Reading a nanobody's interface with an NTP pyrophosphatase

The starting design is a nanobody that lies across a largely helical face of its target, a house-cleaning NTP pyrophosphatase from Actinomycetes. All structures and binding effects described here are inferred by computation, not observed.

Target: MDIEALSEQVEAVSAGYAAAFGIDRDEPWFLLKLQEEMGELTQAYLMLRGLARTKGRTSEERDAAFRAEVADVFCHVLLLARAHDVDLPAEIGRKWLSRLEVPCRLDPPGSGAPPGPA

Starting nanobody: QVQLVESGGGLVQAGGSLRLSCTASGRTSDIYIMAWFRQAPGKEREFLATVIWKSGVTYYMDSVKGRFTISRDKGKNTVYLQMDSLKPEDTAVYYCTASLSYRNSNKYWGQGTQVTVSS

Here is the predicted structure of the unmutated complex.
């Protein structure tokens, strides 16, 4: 499943959840929700590494929780990008993947380096 | 403004099927999502299913997944709810909604259509 198809599916779930629970995904909601999910990921990481209380969870449950929080953060990046019409493949191509193109040694020097990762 | 008119409700025996329709009129060019809700007597309103208008991607609550199907016809500005294997517990007023953006605050509601499933 490509990123565009995944983004459509994630939006359908998020919109349905918002409808089911009366959540207004207003202007700042997407960024603030992403921040909340980053906090959940941080807590899961600390529990996974034994740096916080385990709250009675097994090692397997802590690993599963961490994996789930990674997915949650990514889904909220997709939602934020969608809400602002960000074309993620295009931005990734420009910012990151452009660095995979290595000029031939015989090419003239002098073009600027592509923008690096942020 | 968007106006929504539901139709297709009625009385049906358990195990039967029914197809609800909801036609949008007015400033329909901005429709982003359409959805179905229901409210049974003495219960809170329940979300059932949604369709993203442009793509046709759908999402269902588990309570109706496999029995109900949401679909849309963009040319008629109409969303449908095909309800199969109906149970007495499905008795409710069914509401159509249209959202003009990802925000719930831009949501419009129809007046609802009664579905009654007899045993």
């Amino acid at each position: 499943m490509d990123i565009e198809a995944l983004s459509e599916q994630v939006e359908a779930v998020s919109a349905g959840y918002a409808a089911a629970f009366g959540i207004d995904r207003d202007e700042p909601w997407f960024l603030l929700k992403l921040q909340e999910e980053m906090g959940e990921l941080t807590q899961a990481y600390l529990m996974l590494r034994g740096l916080a209380r385990t709250k009675g969870r097994t090692s397997e449950e802590r690993d599963a929780a961490f994996r789930a929080e990674v997915a949650d953060v990514f889904c909220h990046v997709l939602l934020l990008a969608r809400a602002h019409d960000v074309d993620l493949p295009a931005e990734i191509g420009r910012k990151w993947l452009s660095r995979l193109e290595v000029p031939c040694r015989l090419d003239p020097p002098g073009s600027g380096a592509p923008p690096g990762p942020a | 403004q968007v106006q929504l008119v539901e139709s297709g409700g009625g009385l049906v025996q358990a195990g039967g099927s029914l197809r609800l329709s909801c036609t949008a009129s007015g400033r329909t060019s901005d429709i982003y999502i359409m959805a179905w809700f229901r409210q049974a007597p003495g219960k809170e309103r329940e979300f059932l299913a949604t369709v993203i208008w442009k793509s046709g991607v759908t999402y269902y609550m588990d309570s109706v997944k496999g029995r109900f199907t949401i679909s849309r016809d963009k040319g008629k500005n109409t969303v449908y709810l095909q309800m199969d294997s109906l149970k007495p517990e499905d008795t409710a007023v069914y509401y159509c909604t249209a959202s003009l953006s990802y925000r719930n605050s831009n949501k419009y509601w129809g007046q609802g259509t009664q579905v009654t499933v007899s045993s």

Residues are numbered sequentially along each chain, not by an antibody scheme. The binder's CDR2 and framework residues Phe37, Phe47 and Met61 cover the target helix from Glu8 to Ala20. Tyr32 in CDR1 hydrogen-bonds to target Glu11, while CDR3 meets the target loop from Ile23 to Asp26 and the helices nearby.

What does Tyr102Gln do in the binder's CDR3? The tyrosine rests against target Arg25, Phe30 and Ala83, and its backbone hydrogen-bonds to Arg25.

Prediction: The variant ranks higher and becomes the running best. Glutamine keeps the backbone bond, adds hydrogen bonds to target Glu11 and the backbone of Leu79 and Ala83, and nestles among Glu11, Phe30, Arg82 and Ala83. Its slim amide probably reaches partners that the ring cannot, outweighing binder Phe37's lost contact with target Ala19.

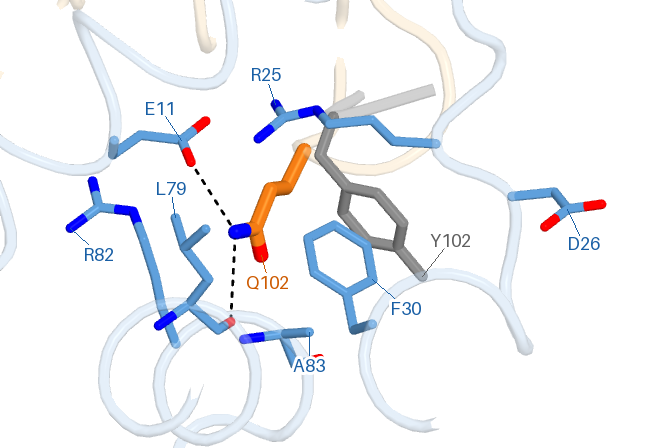
Tyr102Gln near target Glu11, Arg25, Leu79 and Ala83, with the old side chain gray, the new one orange and target residues blue. Here and below, any dashes link polar atoms that lie close in one sampled model; the text follows the consensus of the predictions, so the two can differ.

Binder Tyr59 in CDR2 covers target Ala12, Val13 and Gly16. How does Tyr59Ala fare?

Prediction: It ranks lower. Alanine reaches only Ala12, although binder Phe37 regains target Ala19. Such small target residues likely need a broad side chain to cover them.

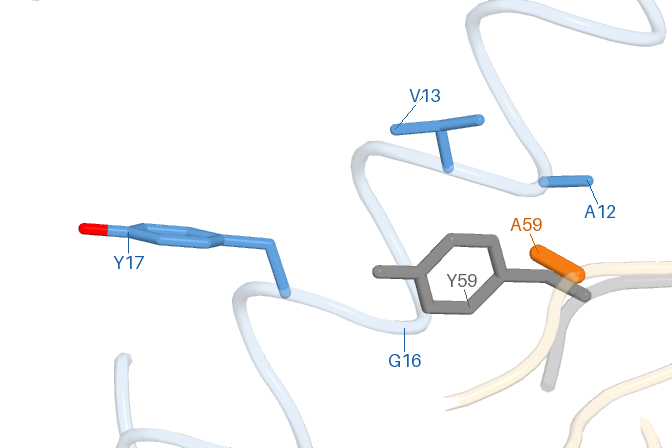
Tyr59Ala beside target Ala12, Val13 and Gly16.

In the same loop, Ser55 touches and hydrogen-bonds to target Glu8. What follows from Ser55Thr?

Prediction: Binding is predicted to be weaker. Threonine makes the same contacts, so they leave the difference unexplained.

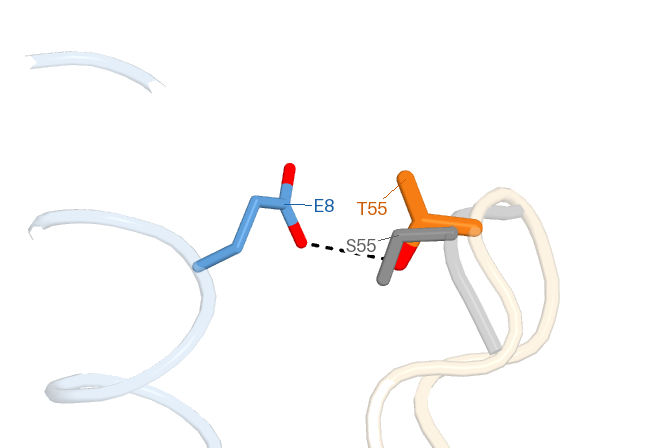
Ser55Thr next to target Glu8.

In the running best, binder Tyr32 leans on target Glu11 and hydrogen-bonds to both Glu11 and Arg82. What happens with Tyr32Asp?

Prediction: This variant ranks lower. Aspartate forms a salt bridge with Arg82 but sits close to the negative Glu11, and repulsion may cancel the benefit. Binder Arg103 gains contact with target Phe30 and Ala83, while Gln102 loses its backbone bond to target Arg25.

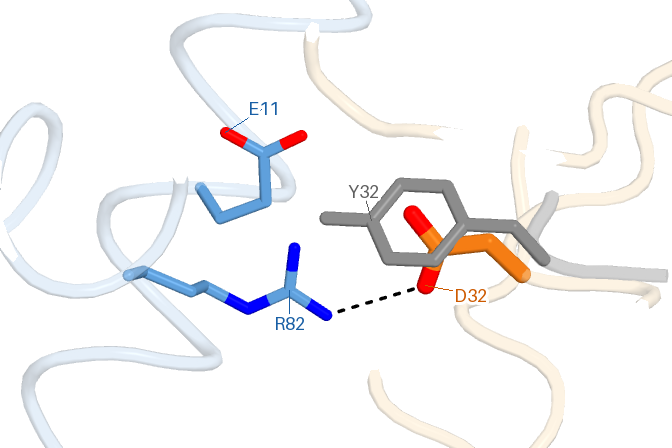
Tyr32Asp with target Glu11 and Arg82.

And Tyr32Asn, which offers the same Glu11 and Arg82 a neutral amide?

Prediction: It too ranks below the running best. Asparagine only grazes the pair, probably being too short to bridge them. Binder Arg103 gains a salt bridge to target Glu27 and a backbone bond to Ala83, but Gln102 again lets go of Arg25.

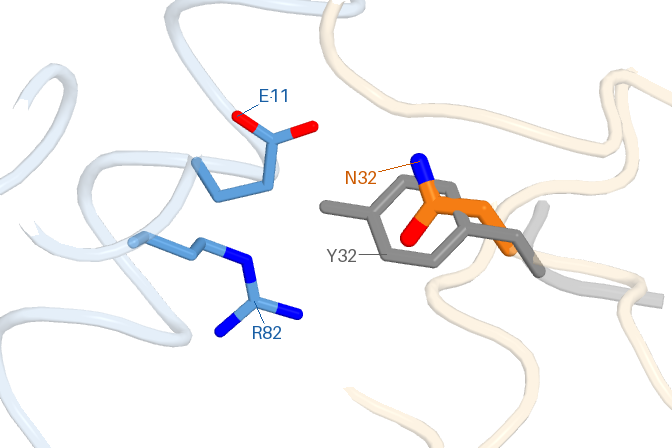
Tyr32Asn with target Glu11 and Arg82.

Binder Ile52 in CDR2 sits against target Glu8, Glu11 and Ala12. What is the effect of Ile52Val?

Prediction: The variant is predicted to bind far more weakly. Valine, a carbon smaller, retains only Ala12, which suggests that reaching the glutamates matters.

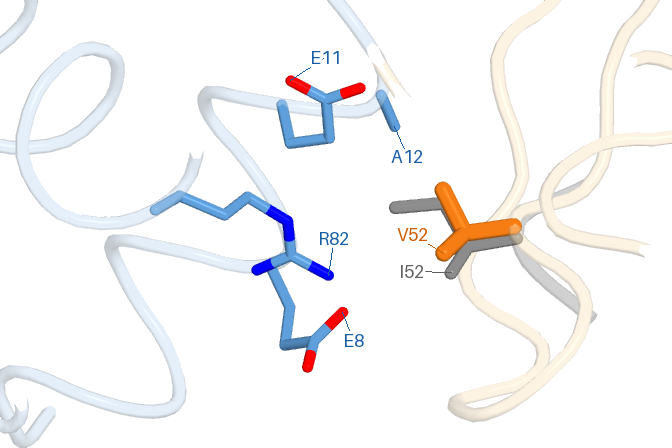
Ile52Val near target Glu8, Glu11 and Ala12.

Tyr32Phe keeps the binder's ring against target Glu11 but removes the hydroxyl that bonds to Glu11 and Arg82. How does it compare?

Prediction: It ranks far lower, and no reliable binding arrangement emerges. Since only the hydroxyl differs, its hydrogen bonds are probably central to this position.

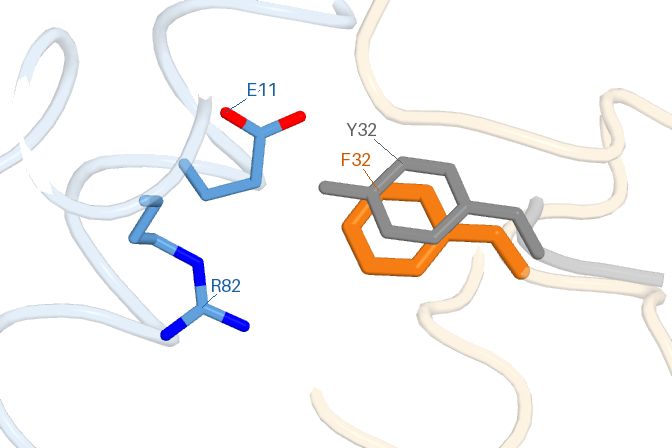
Tyr32Phe with target Glu11 and Arg82.

What about Ile52Asn, a polar replacement for the isoleucine lying on target Glu8, Glu11 and Ala12?

Prediction: Much weaker binding is expected, and the nanobody cannot be placed with confidence. The site may need hydrocarbon against the alanine and the glutamates' carbon stems, despite their charged tips.

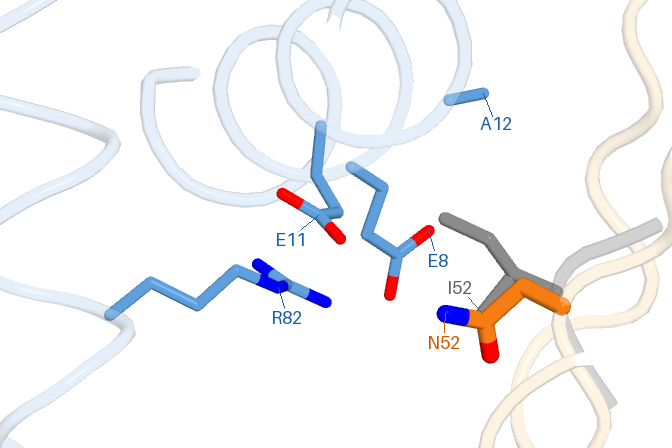
Ile52Asn near target Glu8, Glu11 and Ala12.

Binder Ile33 in CDR1 only brushes target Glu11 and Ala15. What comes of Ile33Val?

Prediction: The variant ranks far lower, with its position on the target uncertain. Such faint contacts do not explain this, though isoleucine might support the binder's own loops.

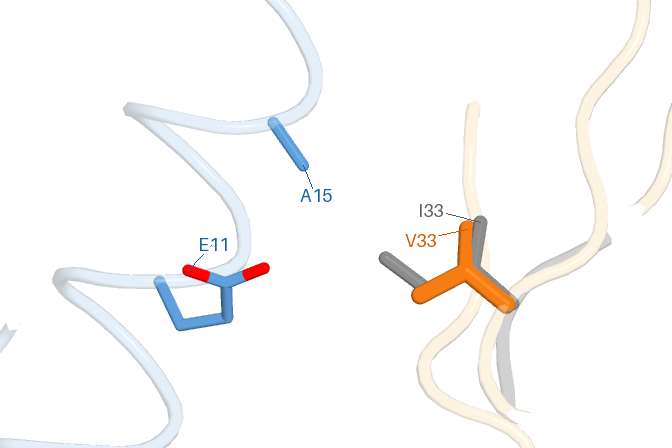
Ile33Val near target Glu11 and Ala15.

The side chain of binder Gln102 hydrogen-bonds to target Glu11 and the backbone of Leu79 and Ala83, beside Phe30. How does Gln102Leu do?

Prediction: It falls far below the running best and yields no dependable complex. Leucine is similar in size but cannot make those bonds, so filling the space seems insufficient.

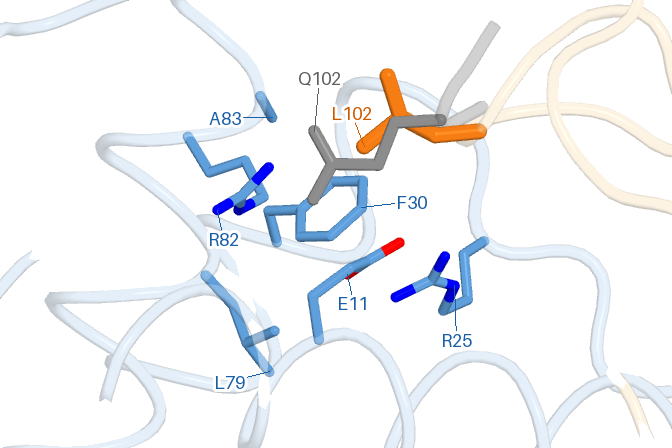
Gln102Leu among target Glu11, Phe30, Leu79 and Ala83.

Gln102His presents a polar ring to those same partners. Where does it land?

Prediction: It ranks lower. Like the original tyrosine, histidine touches target Arg25, Phe30 and Ala83 and keeps only the backbone bond to Arg25. Binder Arg103 also loses contact with target Glu27. A ring apparently cannot reproduce glutamine's bonding geometry.

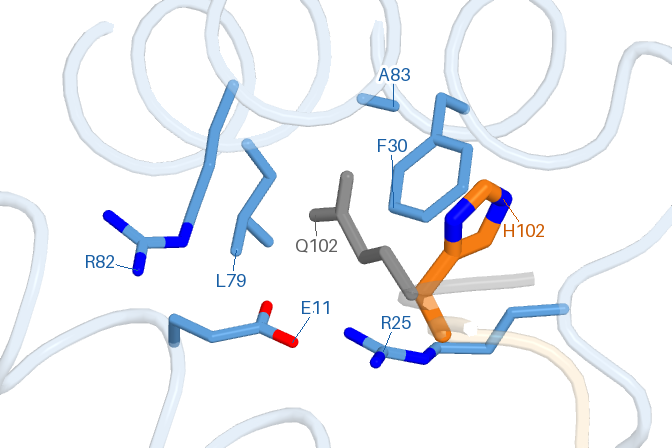
Gln102His among target Arg25, Phe30 and Ala83.

Ile52Leu moves the branch in the side chain that meets target Glu8, Glu11 and Ala12. What results?

Prediction: The variant is predicted to bind more tightly and becomes the running best, with Gln102 retained. Leucine touches the same residues, so the contacts alone do not explain the gain. Its shape may simply fit better.

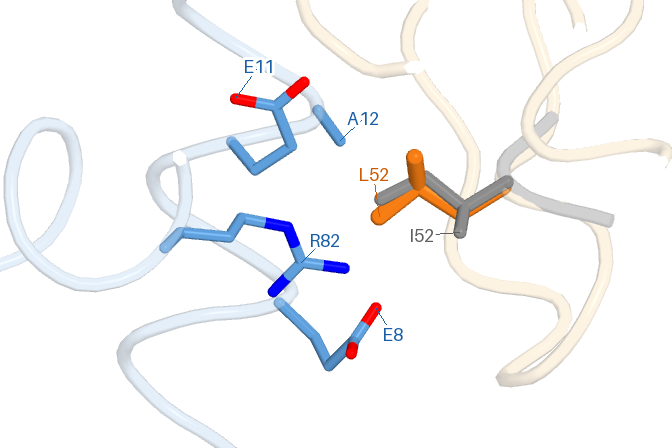
Ile52Leu near target Glu8, Glu11 and Ala12.

With Leu52 in place, binder Tyr32 still bridges target Glu11 and Arg82. How does Tyr32Asp fare in this setting?

Prediction: Again it ranks lower. Aspartate pairs with Arg82 but brings its charge near Glu11, the same likely conflict. New contacts from binder Gln102 to target Arg82 and from Arg103 to target Phe30 do not compensate.

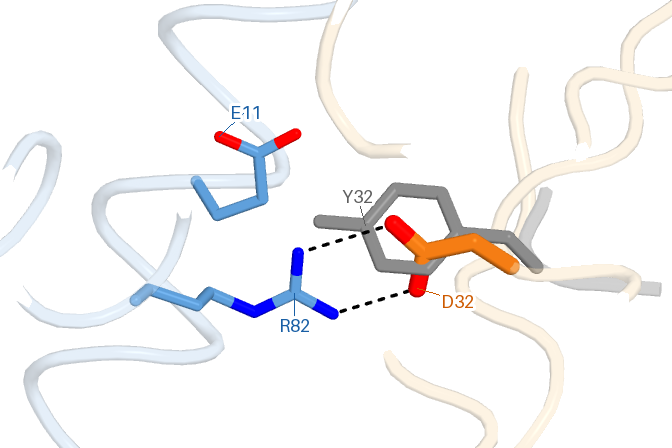
Tyr32Asp in the Leu52 design, with target Glu11 and Arg82.

What if the opposite charge faces Glu11 and Arg82, through Tyr32Lys?

Prediction: The variant ranks far lower. Lysine finds no stable partner, and binder Val57 loses target Glu8. Arg82 may repel it, so this mixed pair seems to suit a neutral hydroxyl on a long, rigid support.

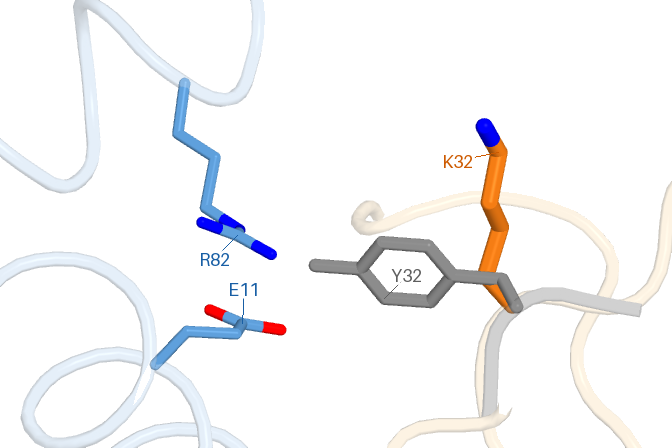
Tyr32Lys with target Glu11 and Arg82.

Binder Leu52 lies on target Glu8, Glu11 and Ala12. What does Leu52Arg bring?

Prediction: Binding is predicted to be far weaker. Arginine keeps Ala12 and forms a salt bridge with Glu8, but approaches the positive target Arg82. Binder Tyr32 loses its bond to Arg82 and its packing against Glu11, and Tyr59 loses Ala12. This disruption probably outweighs new contacts made by binder Thr50, Val57 and Asn106.

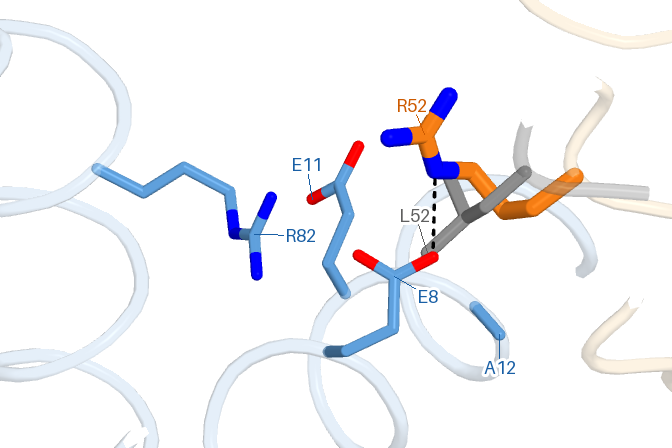
Leu52Arg near target Glu8, Ala12 and Arg82.

Binder Thr50 in CDR2 hardly reaches target Ala12 and Gly16. What happens with Thr50Leu?

Prediction: It ranks higher and joins Gln102 and Leu52 in the running best. Leucine settles against target Ala12 and Ala15, likely filling a gap over this nonpolar stretch of helix.

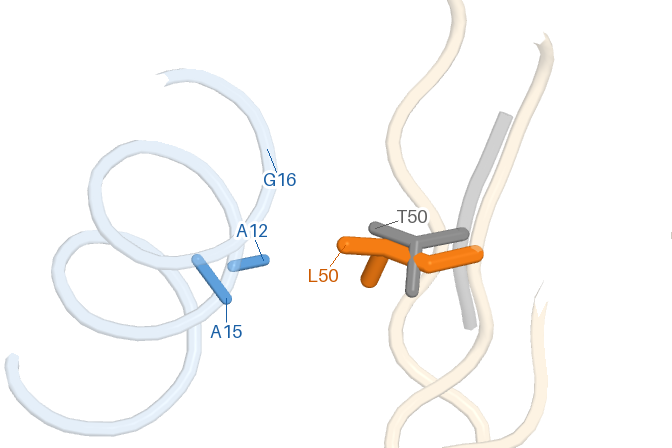
Thr50Leu beside target Ala12, Ala15 and Gly16.

How does Ser55Lys compare, replacing the serine that hydrogen-bonds to target Glu8?

Prediction: The ranking is essentially unchanged, and serine stays. Lysine still touches Glu8 but trades the hydrogen bond for a salt bridge to target Glu4, apparently an even exchange.

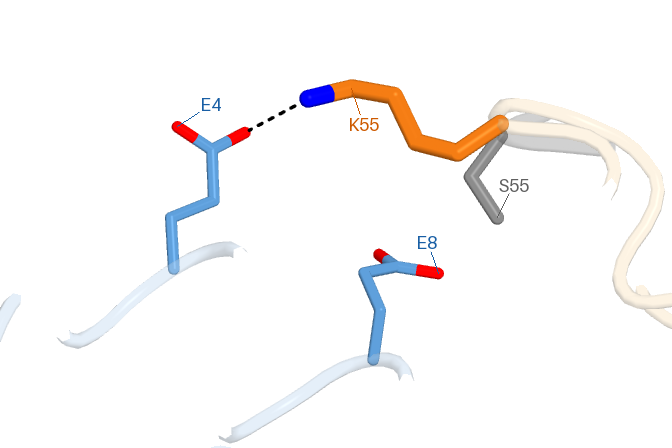
Ser55Lys with target Glu4 and Glu8.

The best design overall combines Thr50Leu, Ile52Leu and Tyr102Gln. It ranks far higher than the starting design, and its interface is predicted with confidence.

Final nanobody: QVQLVESGGGLVQAGGSLRLSCTASGRTSDIYIMAWFRQAPGKEREFLALVLWKSGVTYYMDSVKGRFTISRDKGKNTVYLQMDSLKPEDTAVYYCTASLSQRNSNKYWGQGTQVTVSS

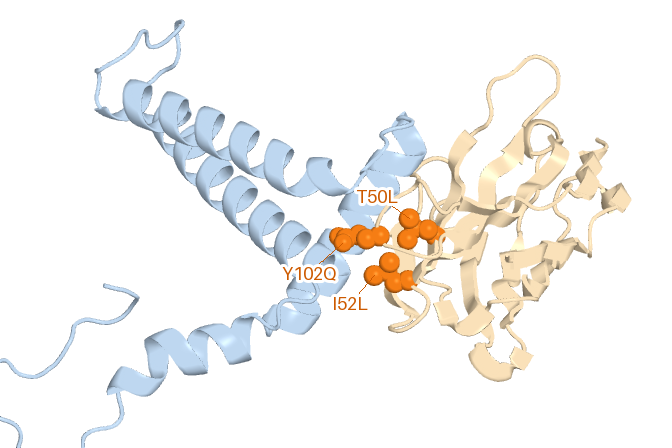
The whole final complex, with the target pale blue, the binder pale orange and the side chains that differ from the start as orange spheres.

What, then, does this target want from a binder? The predictions favor neutral hydrogen-bonding groups with the right reach around target Glu11 and Arg82: tyrosine at binder position 32, and glutamine at 102, which also bonds to the target backbone at Leu79 and Ala83. Along the alanine-rich helix they favor nonpolar cover from leucines at 50 and 52 and the ring of Tyr59. Binder Phe47, Val57, Met61, Arg103 and Asn104 complete the modelled interface, though none is varied here. Position 55 does about equally well with serine or lysine, and less well with threonine.

The predictions argue against shortening the side chains at 33, 52 or 59, removing the hydroxyl at 32, or putting leucine or a ring at 102. They also discourage charge at 32 or 52, where a salt bridge to one target residue can bring a like charge close to its neighbour.